# Fitting an antibody to a putative pterin-4-alpha-carbinolamine dehydratase

The surface this antibody covers centers on a charged loop, where an arginine, a glutamate and an aspartate follow one another. Around it lie a patch of beta strands, a helix carrying both kinds of charge, and a second loop with an exposed aspartate. The target is a putative pterin-4-alpha-carbinolamine dehydratase from Novosphingobium aromaticivorans, and the binder is an antibody Fv.

Target sequence: MTVARLTDAERDALLAELPEWALREDGLAIVRTFRFADFSQAWGFMNRVALHAEKTDHHPEWFNVYNRVEVTLTTHDADGLSARDADMARAMESFL

Starting antibody: VH: QVQLQESGPGLVKPSQTLSLTCSFSGFSPNPLVDVHGWIRQPSGKGLEWLAYIEYNGGARYNPSLKSRLTISKDTSKNQVSLKITSVTAADTAVYFCARLKNASFAYWGQGTLVTVSS VL: DIQMTQSTSSLSASVGDRVTITCRASQRIDGYLAWYQQKPGKAVKLLIYYASRLHSGVPSRFSGSGSGTDYTLTISSLQQEDFATYFCQQSYSRAWTFGQGTKLEIK

The two are predicted to dock like this:
Amino acid sequence: MTVARLTDAERDALLAELPEWALREDGLAIVRTFRFADFSQAWGFMNRVALHAEKTDHHPEWFNVYNRVEVTLTTHDADGLSARDADMARAMESFL
Amino acid sequence: QVQLQESGPGLVKPSQTLSLTCSFSGFSPNPLVDVHGWIRQPSGKGLEWLAYIEYNGGARYNPSLKSRLTISKDTSKNQVSLKITSVTAADTAVYFCARLKNASFAYWGQGTLVTVSS
Amino acid sequence: DIQMTQSTSSLSASVGDRVTITCRASQRIDGYLAWYQQKPGKAVKLLIYYASRLHSGVPSRFSGSGSGTDYTLTISSLQQEDFATYFCQQSYSRAWTFGQGTKLEIK
Repeated sequence: MTVARLTDAERDALLAELPEWALREDGLAIVRTFRFADFSQAWGFMNRVALHAEKTDHHPEWFNVYNRVEVTLTTHDADGLSARDADMARAMESFL
Repeated sequence: QVQLQESGPGLVKPSQTLSLTCSFSGFSPNPLVDVHGWIRQPSGKGLEWLAYIEYNGGARYNPSLKSRLTISKDTSKNQVSLKITSVTAADTAVYFCARLKNASFAYWGQGTLVTVSS
Repeated sequence: DIQMTQSTSSLSASVGDRVTITCRASQRIDGYLAWYQQKPGKAVKLLIYYASRLHSGVPSRFSGSGSGTDYTLTISSLQQEDFATYFCQQSYSRAWTFGQGTKLEIK
């Protein structure tokens, strides 16, 4: 089954709903940097995200140094953004 | 403010590798959004997209040229580089670097001419 | 790949004229279209992104419209500094492509 790319309206609505996320300038991904009190809290967040990602079969591109987690969400099968990226972004917000 | 400047060899012999560098400034507050690319224009002709690279190193290439192109970045020097292997006279062009915004080439350098002389 | 066609290669007009430049995509690009201006000896400038949105610093006499496969750039009142070549470009597919250009000459 082909994963649908978000329409312009859906993309704009998503960014308005989630103002801490930014559109990458090629238009194909959303990004956010999370910062925590320490590594333990960053790692705990990443573990909750990892379990959710495995359950939903949609995984972020991410990087961690100490208390900082840089996240990029995109959907390869949509060649851009899809509802899966929106759902993952919402899940990450809920884990804060 | 966004500033871009291309640097290149001017003259390259056929079959050699063409190497170009773009020095840039004017960073976004969130560098994860940043994307830089290369476009070329042969004399008296239209524009041809070559490649772009995201902050984290992910790259996209013009499929018709992909086997000969390599885009890379040096974050510590604020530079993006392009290599084109096995050049011919058809690679003679003005080469532009650009910074993307809203899936468009929003900011362009002045361009650098590269001539492939047989 | 998506071929972008600007059917008019050269267009002559006078200062004050309303000018329309057209661009057609070989398949639907759903508004992922940009317009650029190139003057001899100058850096290329972005005018319009996402088919109809005006880039920062571009005069309001420029506007873009269209959907699906057919797009237009309009200059509502041509100025002398608008003498240039205009390119459309799609960003819908993996292979970003430009139209061949339309040269606008002032009579």

None of these antibodies was made or assayed, and all structures and binding effects are predictions. Numbering is sequential along each chain and follows no antibody scheme. Antibody residues are marked heavy or light, and unmarked residues belong to the target.

At the start, heavy CDR-H1 and CDR-H3 hold the target's Glu25 through backbone hydrogen bonds, while CDR-H2 meets Arg24 and Asp26. Heavy Arg60 and light Arg94 both pair with Asp79, and the light chain also reaches Arg5, Arg11 and Asp12. Each step modifies the current lead, the best design so far, and its substitutions carry forward only if the result ranks higher.

## 1. Heavy Arg60→Trp/Leu100→Lys

What happens when heavy Arg60 becomes tryptophan and heavy Leu100 becomes lysine? The design is predicted to bind far worse. The arginine lay against Leu28 and paired with Asp79, while the leucine rested on Glu25 and Asp26. Lysine might seem suited to those acids, but the variant cannot be placed reliably on the target, and either substitution could be responsible.

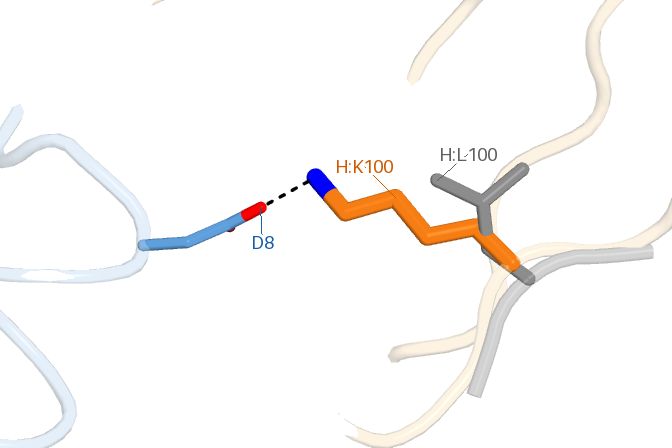
Heavy Leu100→Lys with target Asp8, the old binder overlaid on the new pose; close-ups show old side chains in gray, new ones in orange and target residues in blue. The close-ups each come from a single predicted structure, whose polar contacts are dashed; some don't hold up in repeat predictions, and the text doesn't count them.

## 2. Heavy Ala103→His/light Tyr50→Gln

How about histidine for heavy Ala103, together with glutamine for light Tyr50? The modelled interaction gets weaker. Histidine keeps the backbone hydrogen bond to Glu25 and adds contact with Leu23, Asp26 and Gly27, but heavy Tyr52 loses its hydrogen bond to Asp26. Glutamine gives up the tyrosine's contact with Arg11. Crowding at the central loop is one possible cause.

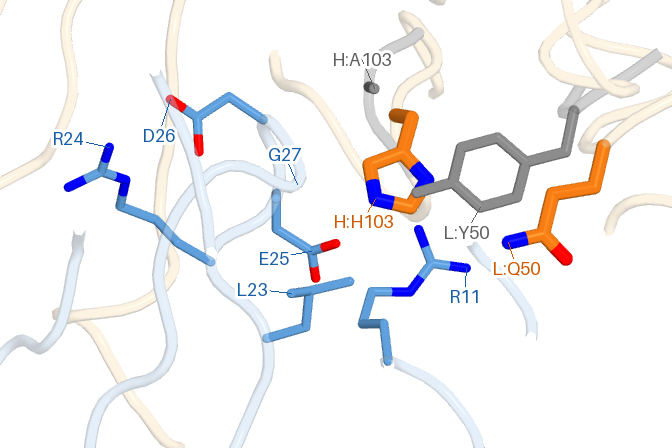
Heavy Ala103→His/light Tyr50→Gln with target Arg11 and Leu23 through Gly27.

## 3. Light Tyr92→Arg

What does arginine do in place of light Tyr92? The predicted effect is positive, and this becomes the current lead. Tyrosine lay against Arg5 and made a backbone hydrogen bond to it, whereas arginine only brings a positive charge near another. These contacts do not explain the gain.

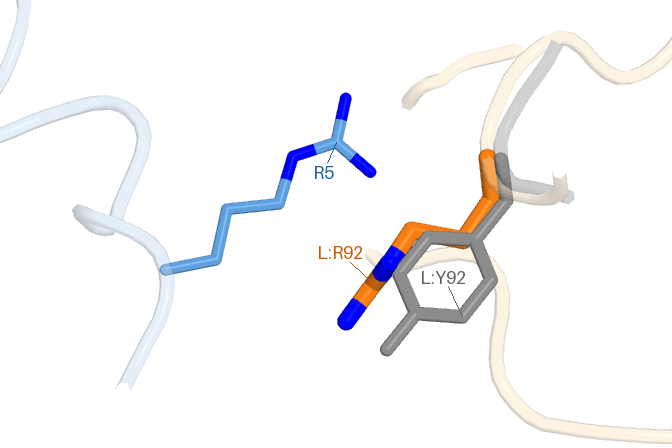
Light Tyr92→Arg beside target Arg5.

## 4. Heavy Val35→Lys

Can lysine stand in for heavy Val35? The variant ranks far lower and has no dependable pose. Valine fitted against Arg24, Glu25 and Asp26 together. A long, charged side chain probably cannot be accommodated in that snug position, even with acids nearby.

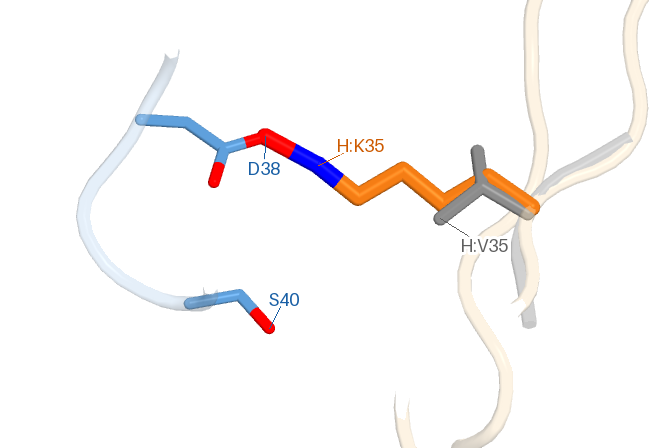
Heavy Val35→Lys with target Asp38 and Ser40, the old binder overlaid on the new pose.

## 5. Heavy Glu54→Ile

Suppose heavy Glu54 becomes isoleucine: which way does the ranking move? It ends up slightly lower. Isoleucine still touches Arg24 and removes a negative charge near Glu61, but it cannot form the salt bridge to Arg24. Heavy Tyr55 gains contacts with Arg24 and Thr72, while heavy Val35 and heavy Asn102 lose some of theirs on the central loop, suggesting a nearly balanced trade.

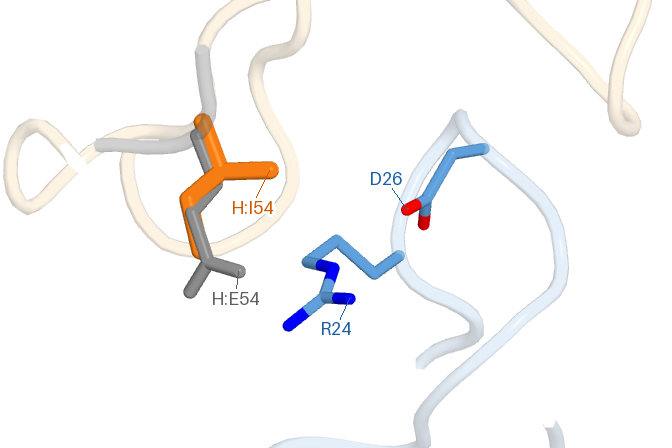
Heavy Glu54→Ile with target Arg24 and Asp26.

## 6. Heavy Val35→Gly/Glu54→Gln

What if heavy Val35 becomes glycine and heavy Glu54 becomes glutamine? Predicted binding is far worse, with no trustworthy placement on the target. Glycine removes the side chain that met the central loop, and glutamine removes the charge that paired with Arg24. Their effects cannot be separated, though both variants lacking this valine have now fallen sharply.

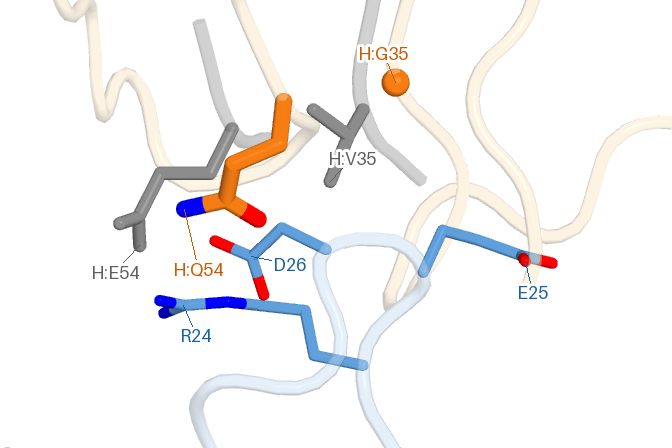
Heavy Val35→Gly/Glu54→Gln with target Arg24, Glu25 and Asp26.

## 7. Heavy Asn30→Ile

How does isoleucine fare at heavy Asn30? The predicted effect is negative. Asparagine only grazed Ala22 and Val31, and isoleucine makes no lasting contact with that nonpolar pair. Heavy Val33 and heavy Val35 also lose contacts on the central loop, so the asparagine may help shape CDR-H1.

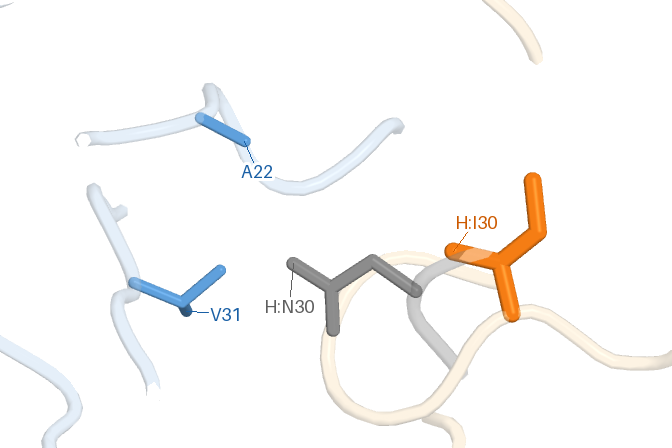
Heavy Asn30→Ile with target Ala22 and Val31.

## 8. Heavy Arg60→Phe

What follows from turning heavy Arg60 into phenylalanine? The ranking hardly moves, so arginine stays. The Leu28 contact and Asp79 salt bridge disappear, and the ring merely brushes Arg24. Light Trp96 now lies against Asp26, which may compensate. This salt bridge appears replaceable.

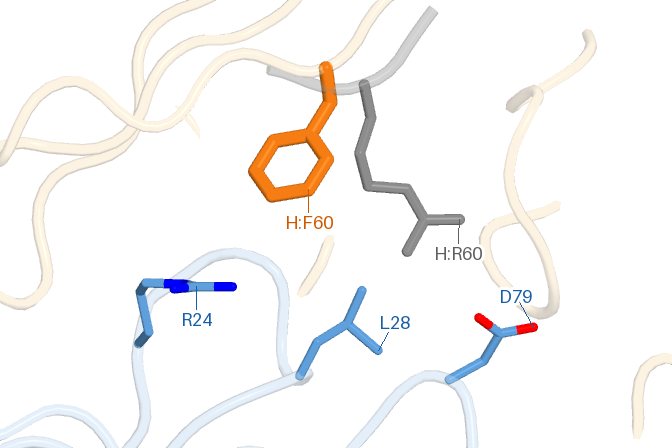
Heavy Arg60→Phe with target Arg24, Leu28 and Asp79.

## 9. Light Asp30→Arg/Arg92→Tyr

And if light Asp30 becomes arginine while light Arg92 returns to tyrosine? The modelled interaction is about as strong as before, and neither substitution is kept. The aspartate skimmed Asp8, and the new arginine only skims Arg5 through Asp8. Tyrosine recovers its backbone hydrogen bond to Arg5 and light Tyr50 gains a hydrogen bond to Arg11, with no net benefit.

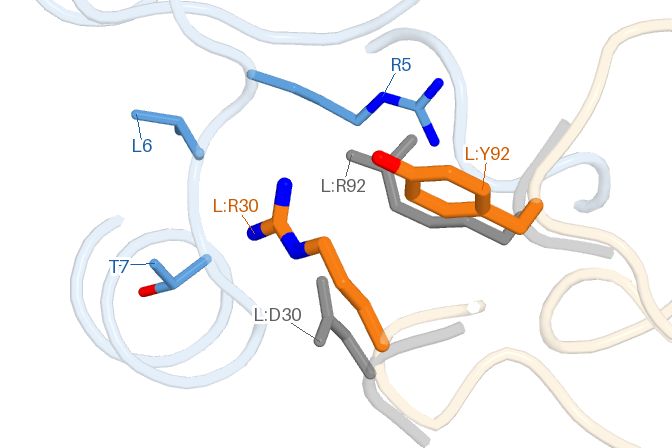
Light Asp30→Arg/Arg92→Tyr with target Arg5, Leu6 and Thr7.

## 10. Light Arg53→Lys

Does it matter whether light Arg53 is a lysine instead? Predicted binding is essentially unchanged, and the current lead stands. Arginine paired with Asp12 but also sat near the positive Arg11. Lysine engages neither, so an attraction and a repulsion may be vanishing together.

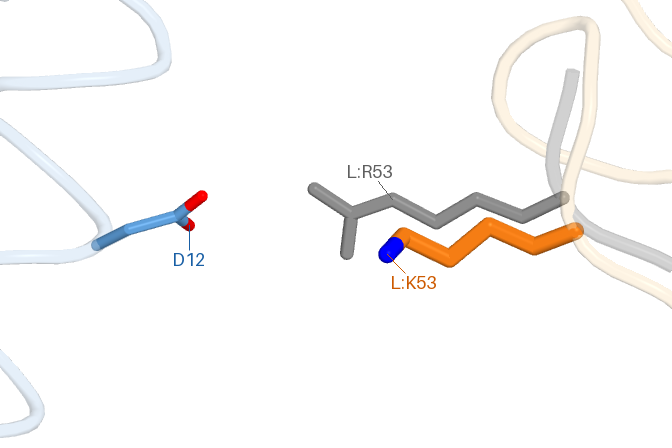
Light Arg53→Lys with target Asp12.

## 11. Heavy Asn30→Phe/light Trp96→Tyr

What comes of phenylalanine at heavy Asn30 and tyrosine at light Trp96? The pair ranks lower. Phenylalanine settles onto Ala22 and Val31, which asparagine hardly reached, and tyrosine touches Asp26 as faintly as tryptophan did. Meanwhile heavy Leu32 leaves Glu70 and heavy Leu100 leaves Glu25. The new contact at the edge may come at the expense of the existing fit.

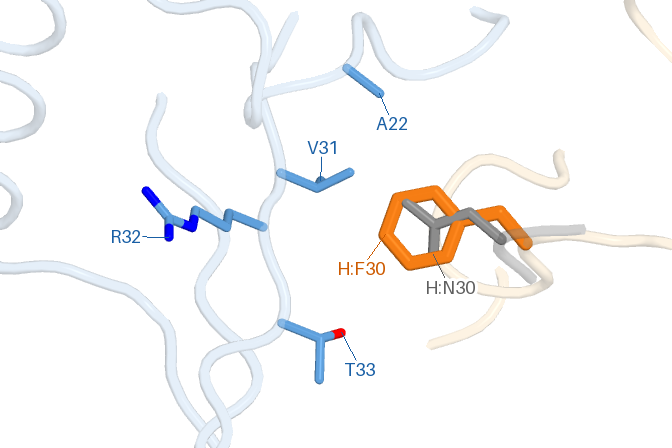
Heavy Asn30→Phe with target Ala22, Val31, Arg32 and Thr33.

## 12. Heavy Asp34→Glu/Glu54→Ala

How does the design respond when heavy Asp34 lengthens to glutamate and heavy Glu54 shrinks to alanine? It is predicted to bind better and becomes the current lead. Alanine still touches Arg24, shedding both the salt bridge and the like charge near Glu61. The new glutamate just reaches Glu25, where aspartate had no stable contact.

The gain may arise nearby: heavy Arg99 now pairs with Glu25, heavy Val35 makes a backbone hydrogen bond to it, and heavy Asn56 bonds to Glu61. These seem to outweigh losses such as the salt bridge from light Arg53 to Asp12, but neither substitution can take the credit alone.

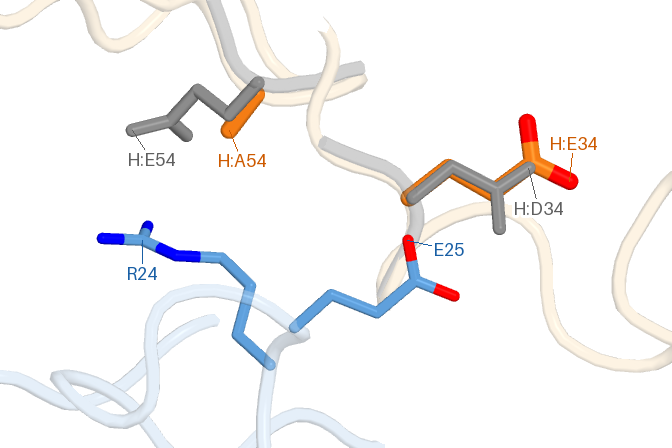
Heavy Asp34→Glu/Glu54→Ala with target Arg24 and Glu25.

## 13. Heavy Val33→Leu

What is the effect of leucine at heavy Val33? The modelled interaction gets much weaker. Leucine keeps the backbone hydrogen bond with Glu25, but its side chain lies against Ala22 and Val31 instead. Heavy Val35 loses its hold on Glu25, and heavy Tyr52 its hydrogen bond to Asp26. One extra carbon and a shifted branch point seem enough to disturb the central fit.

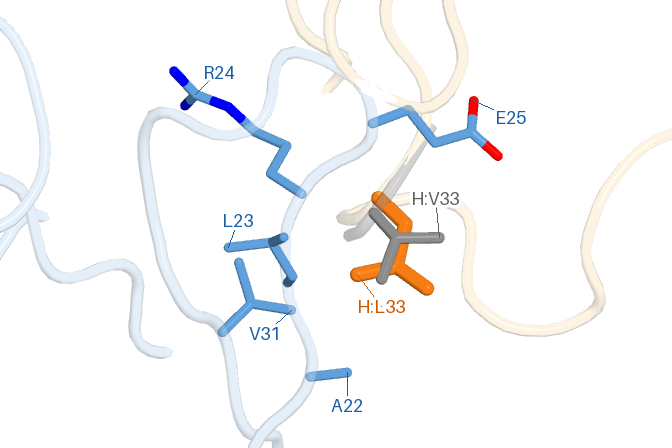
Heavy Val33→Leu with target Ala22 through Glu25 and Val31.

## 14. Heavy Lys101→Tyr

Where does tyrosine at heavy Lys101 leave the design? It ranks far lower. Both residues make only glancing contact with Glu25, so the local picture explains little. Losing a positive charge near the acidic loop may matter, as may the loss of the salt bridge from light Arg94 to Asp79, despite contacts gained at Arg11, Asp12 and Arg24.

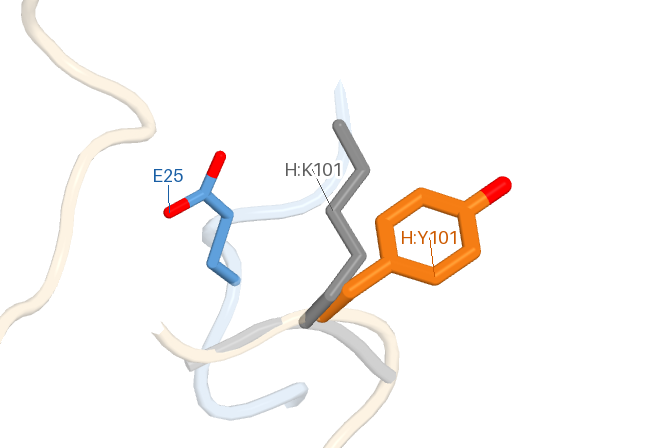
Heavy Lys101→Tyr beside target Glu25.

## 15. Light Arg92→Tyr

What if light Arg92 returns to tyrosine on its own? The predicted effect is neutral, so arginine remains. Tyrosine removes the like charge beside Arg5 and restores the backbone hydrogen bond, while CDR-L2 regains contacts with Arg11 and Asp12. The advantage arginine showed in step 3 may depend on the rest of the sequence.

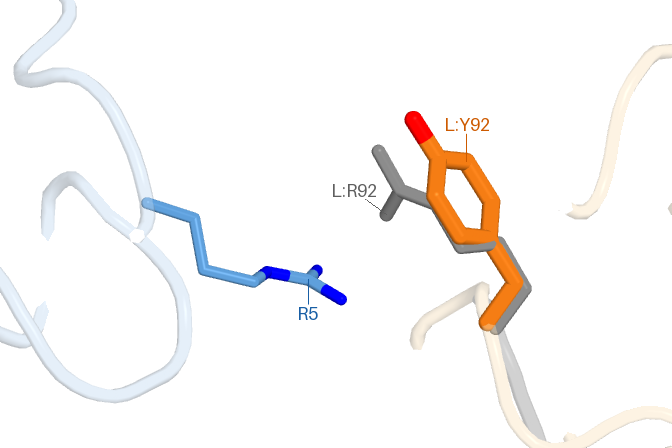
Light Arg92→Tyr beside target Arg5.

## 16. Light Arg94→Thr

How does threonine compare with light Arg94? It is predicted to bind worse. Threonine still touches Asp79 but cannot form a salt bridge, and heavy Arg60 loses its own bridge too. Hydrogen bonds to Glu25 and Asp26 also go. Read with step 8, this suggests that Asp79 needs at least one positive partner.

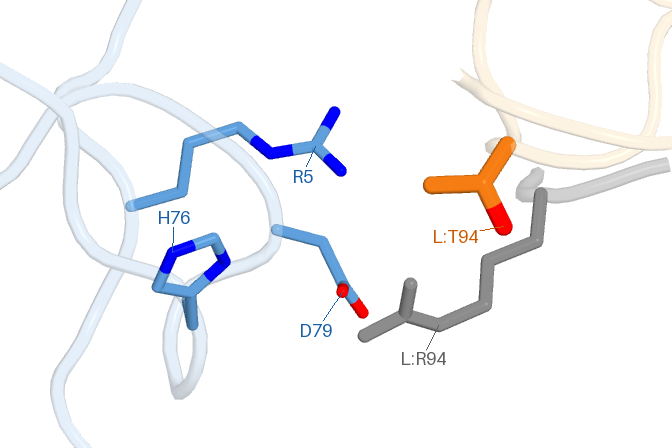
Light Arg94→Thr with target Arg5, His76 and Asp79.

## 17. Heavy Gly58→Asp

What does aspartate do in place of heavy Gly58? The modelled interaction gets slightly stronger, making this the current lead. Glycine had no lasting contact, whereas aspartate gives Arg24 a salt bridge again. It also sits near the negative Glu61, which may keep the gain small.

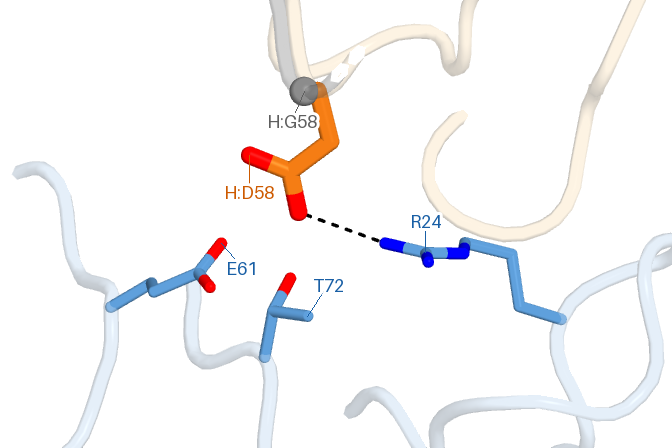
Heavy Gly58→Asp with target Arg24, Glu61 and Thr72.

## 18. Heavy Glu34→Gln/Asp58→Gly

What happens if heavy Glu34 becomes glutamine and heavy Asp58 reverts to glycine? The predicted effect is negative. Glycine gives up the Arg24 salt bridge, and glutamine grazes Glu25 as glutamate did. Undoing step 17 plausibly explains part of the drop, leaving glutamine's share uncertain. New hydrogen bonds to Glu25 and His76 elsewhere do not make up the difference.

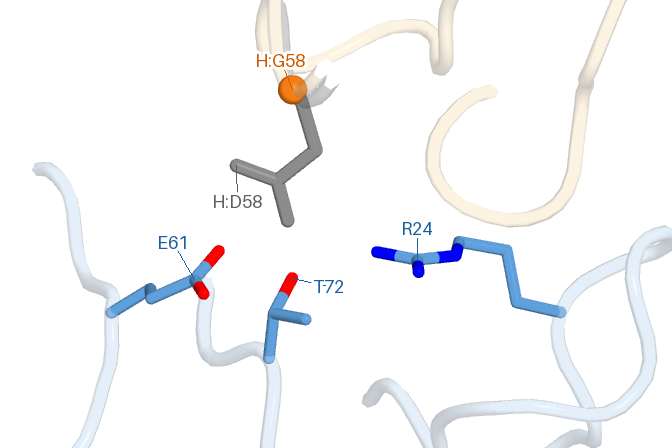
Heavy Asp58→Gly with target Arg24, Glu61 and Thr72.

## 19. Light Tyr50→Ser

How does serine do at light Tyr50? The variant ranks about the same and is not kept. Tyrosine lay along Arg11 and hydrogen bonded to it, while serine has no regular partner on the target. That contact apparently contributes little.

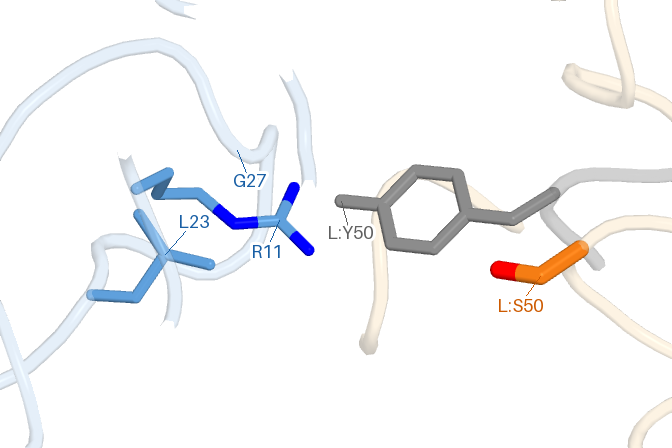
Light Tyr50→Ser with target Arg11, Leu23 and Gly27.

## What this target asks of a binder

The best design comes from step 17 and carries heavy Asp34→Glu/Glu54→Ala/Gly58→Asp with light Tyr92→Arg. It ranks far higher than the start, and its interface is predicted with confidence.

Final antibody: VH: QVQLQESGPGLVKPSQTLSLTCSFSGFSPNPLVEVHGWIRQPSGKGLEWLAYIAYNGDARYNPSLKSRLTISKDTSKNQVSLKITSVTAADTAVYFCARLKNASFAYWGQGTLVTVSS VL: DIQMTQSTSSLSASVGDRVTITCRASQRIDGYLAWYQQKPGKAVKLLIYYASRLHSGVPSRFSGSGSGTDYTLTISSLQQEDFATYFCQQSRSRAWTFGQGTKLEIK

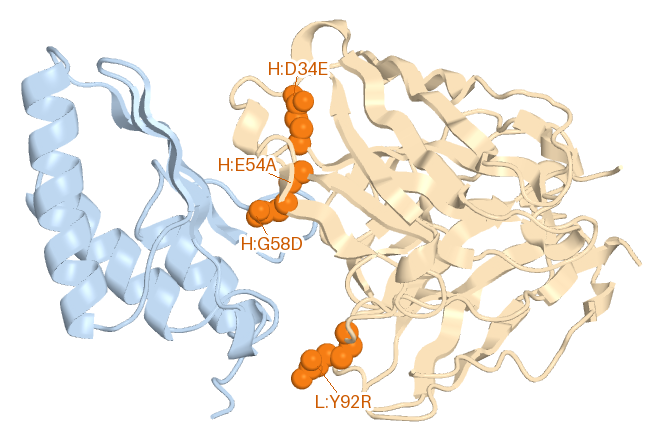
The whole final complex, with the target in pale blue, the binder in pale orange and side chains that differ from the start as orange spheres.

Above all, the predictions favor a close fit around the target's Arg24, Glu25 and Asp26. Compact valines at heavy positions 33 and 35 lie against this loop, along with heavy Leu100. The backbone of heavy residues 101 to 103 holds Glu25, and heavy Tyr52 hydrogen bonds to Asp26.

Around that core they favor well-placed opposite charges: heavy Asp58 for Arg24, heavy Arg99 for Glu25 and light Arg94 for Asp79. Heavy Glu34 and heavy Ala54 are favored as a pair, and heavy Asn30 and heavy Lys101 are worth keeping although their side chains show little direct contact. Heavy position 60 and light positions 50, 53 and 92 each tolerate at least one alternative.

The predictions argue against lengthening, charging or removing the CDR-H1 valine side chains, and against leaving Asp79 without a positive partner. They also disfavor larger hydrophobic residues near Ala22 and Val31, since every such variant gives up contacts on the central loop and ranks lower.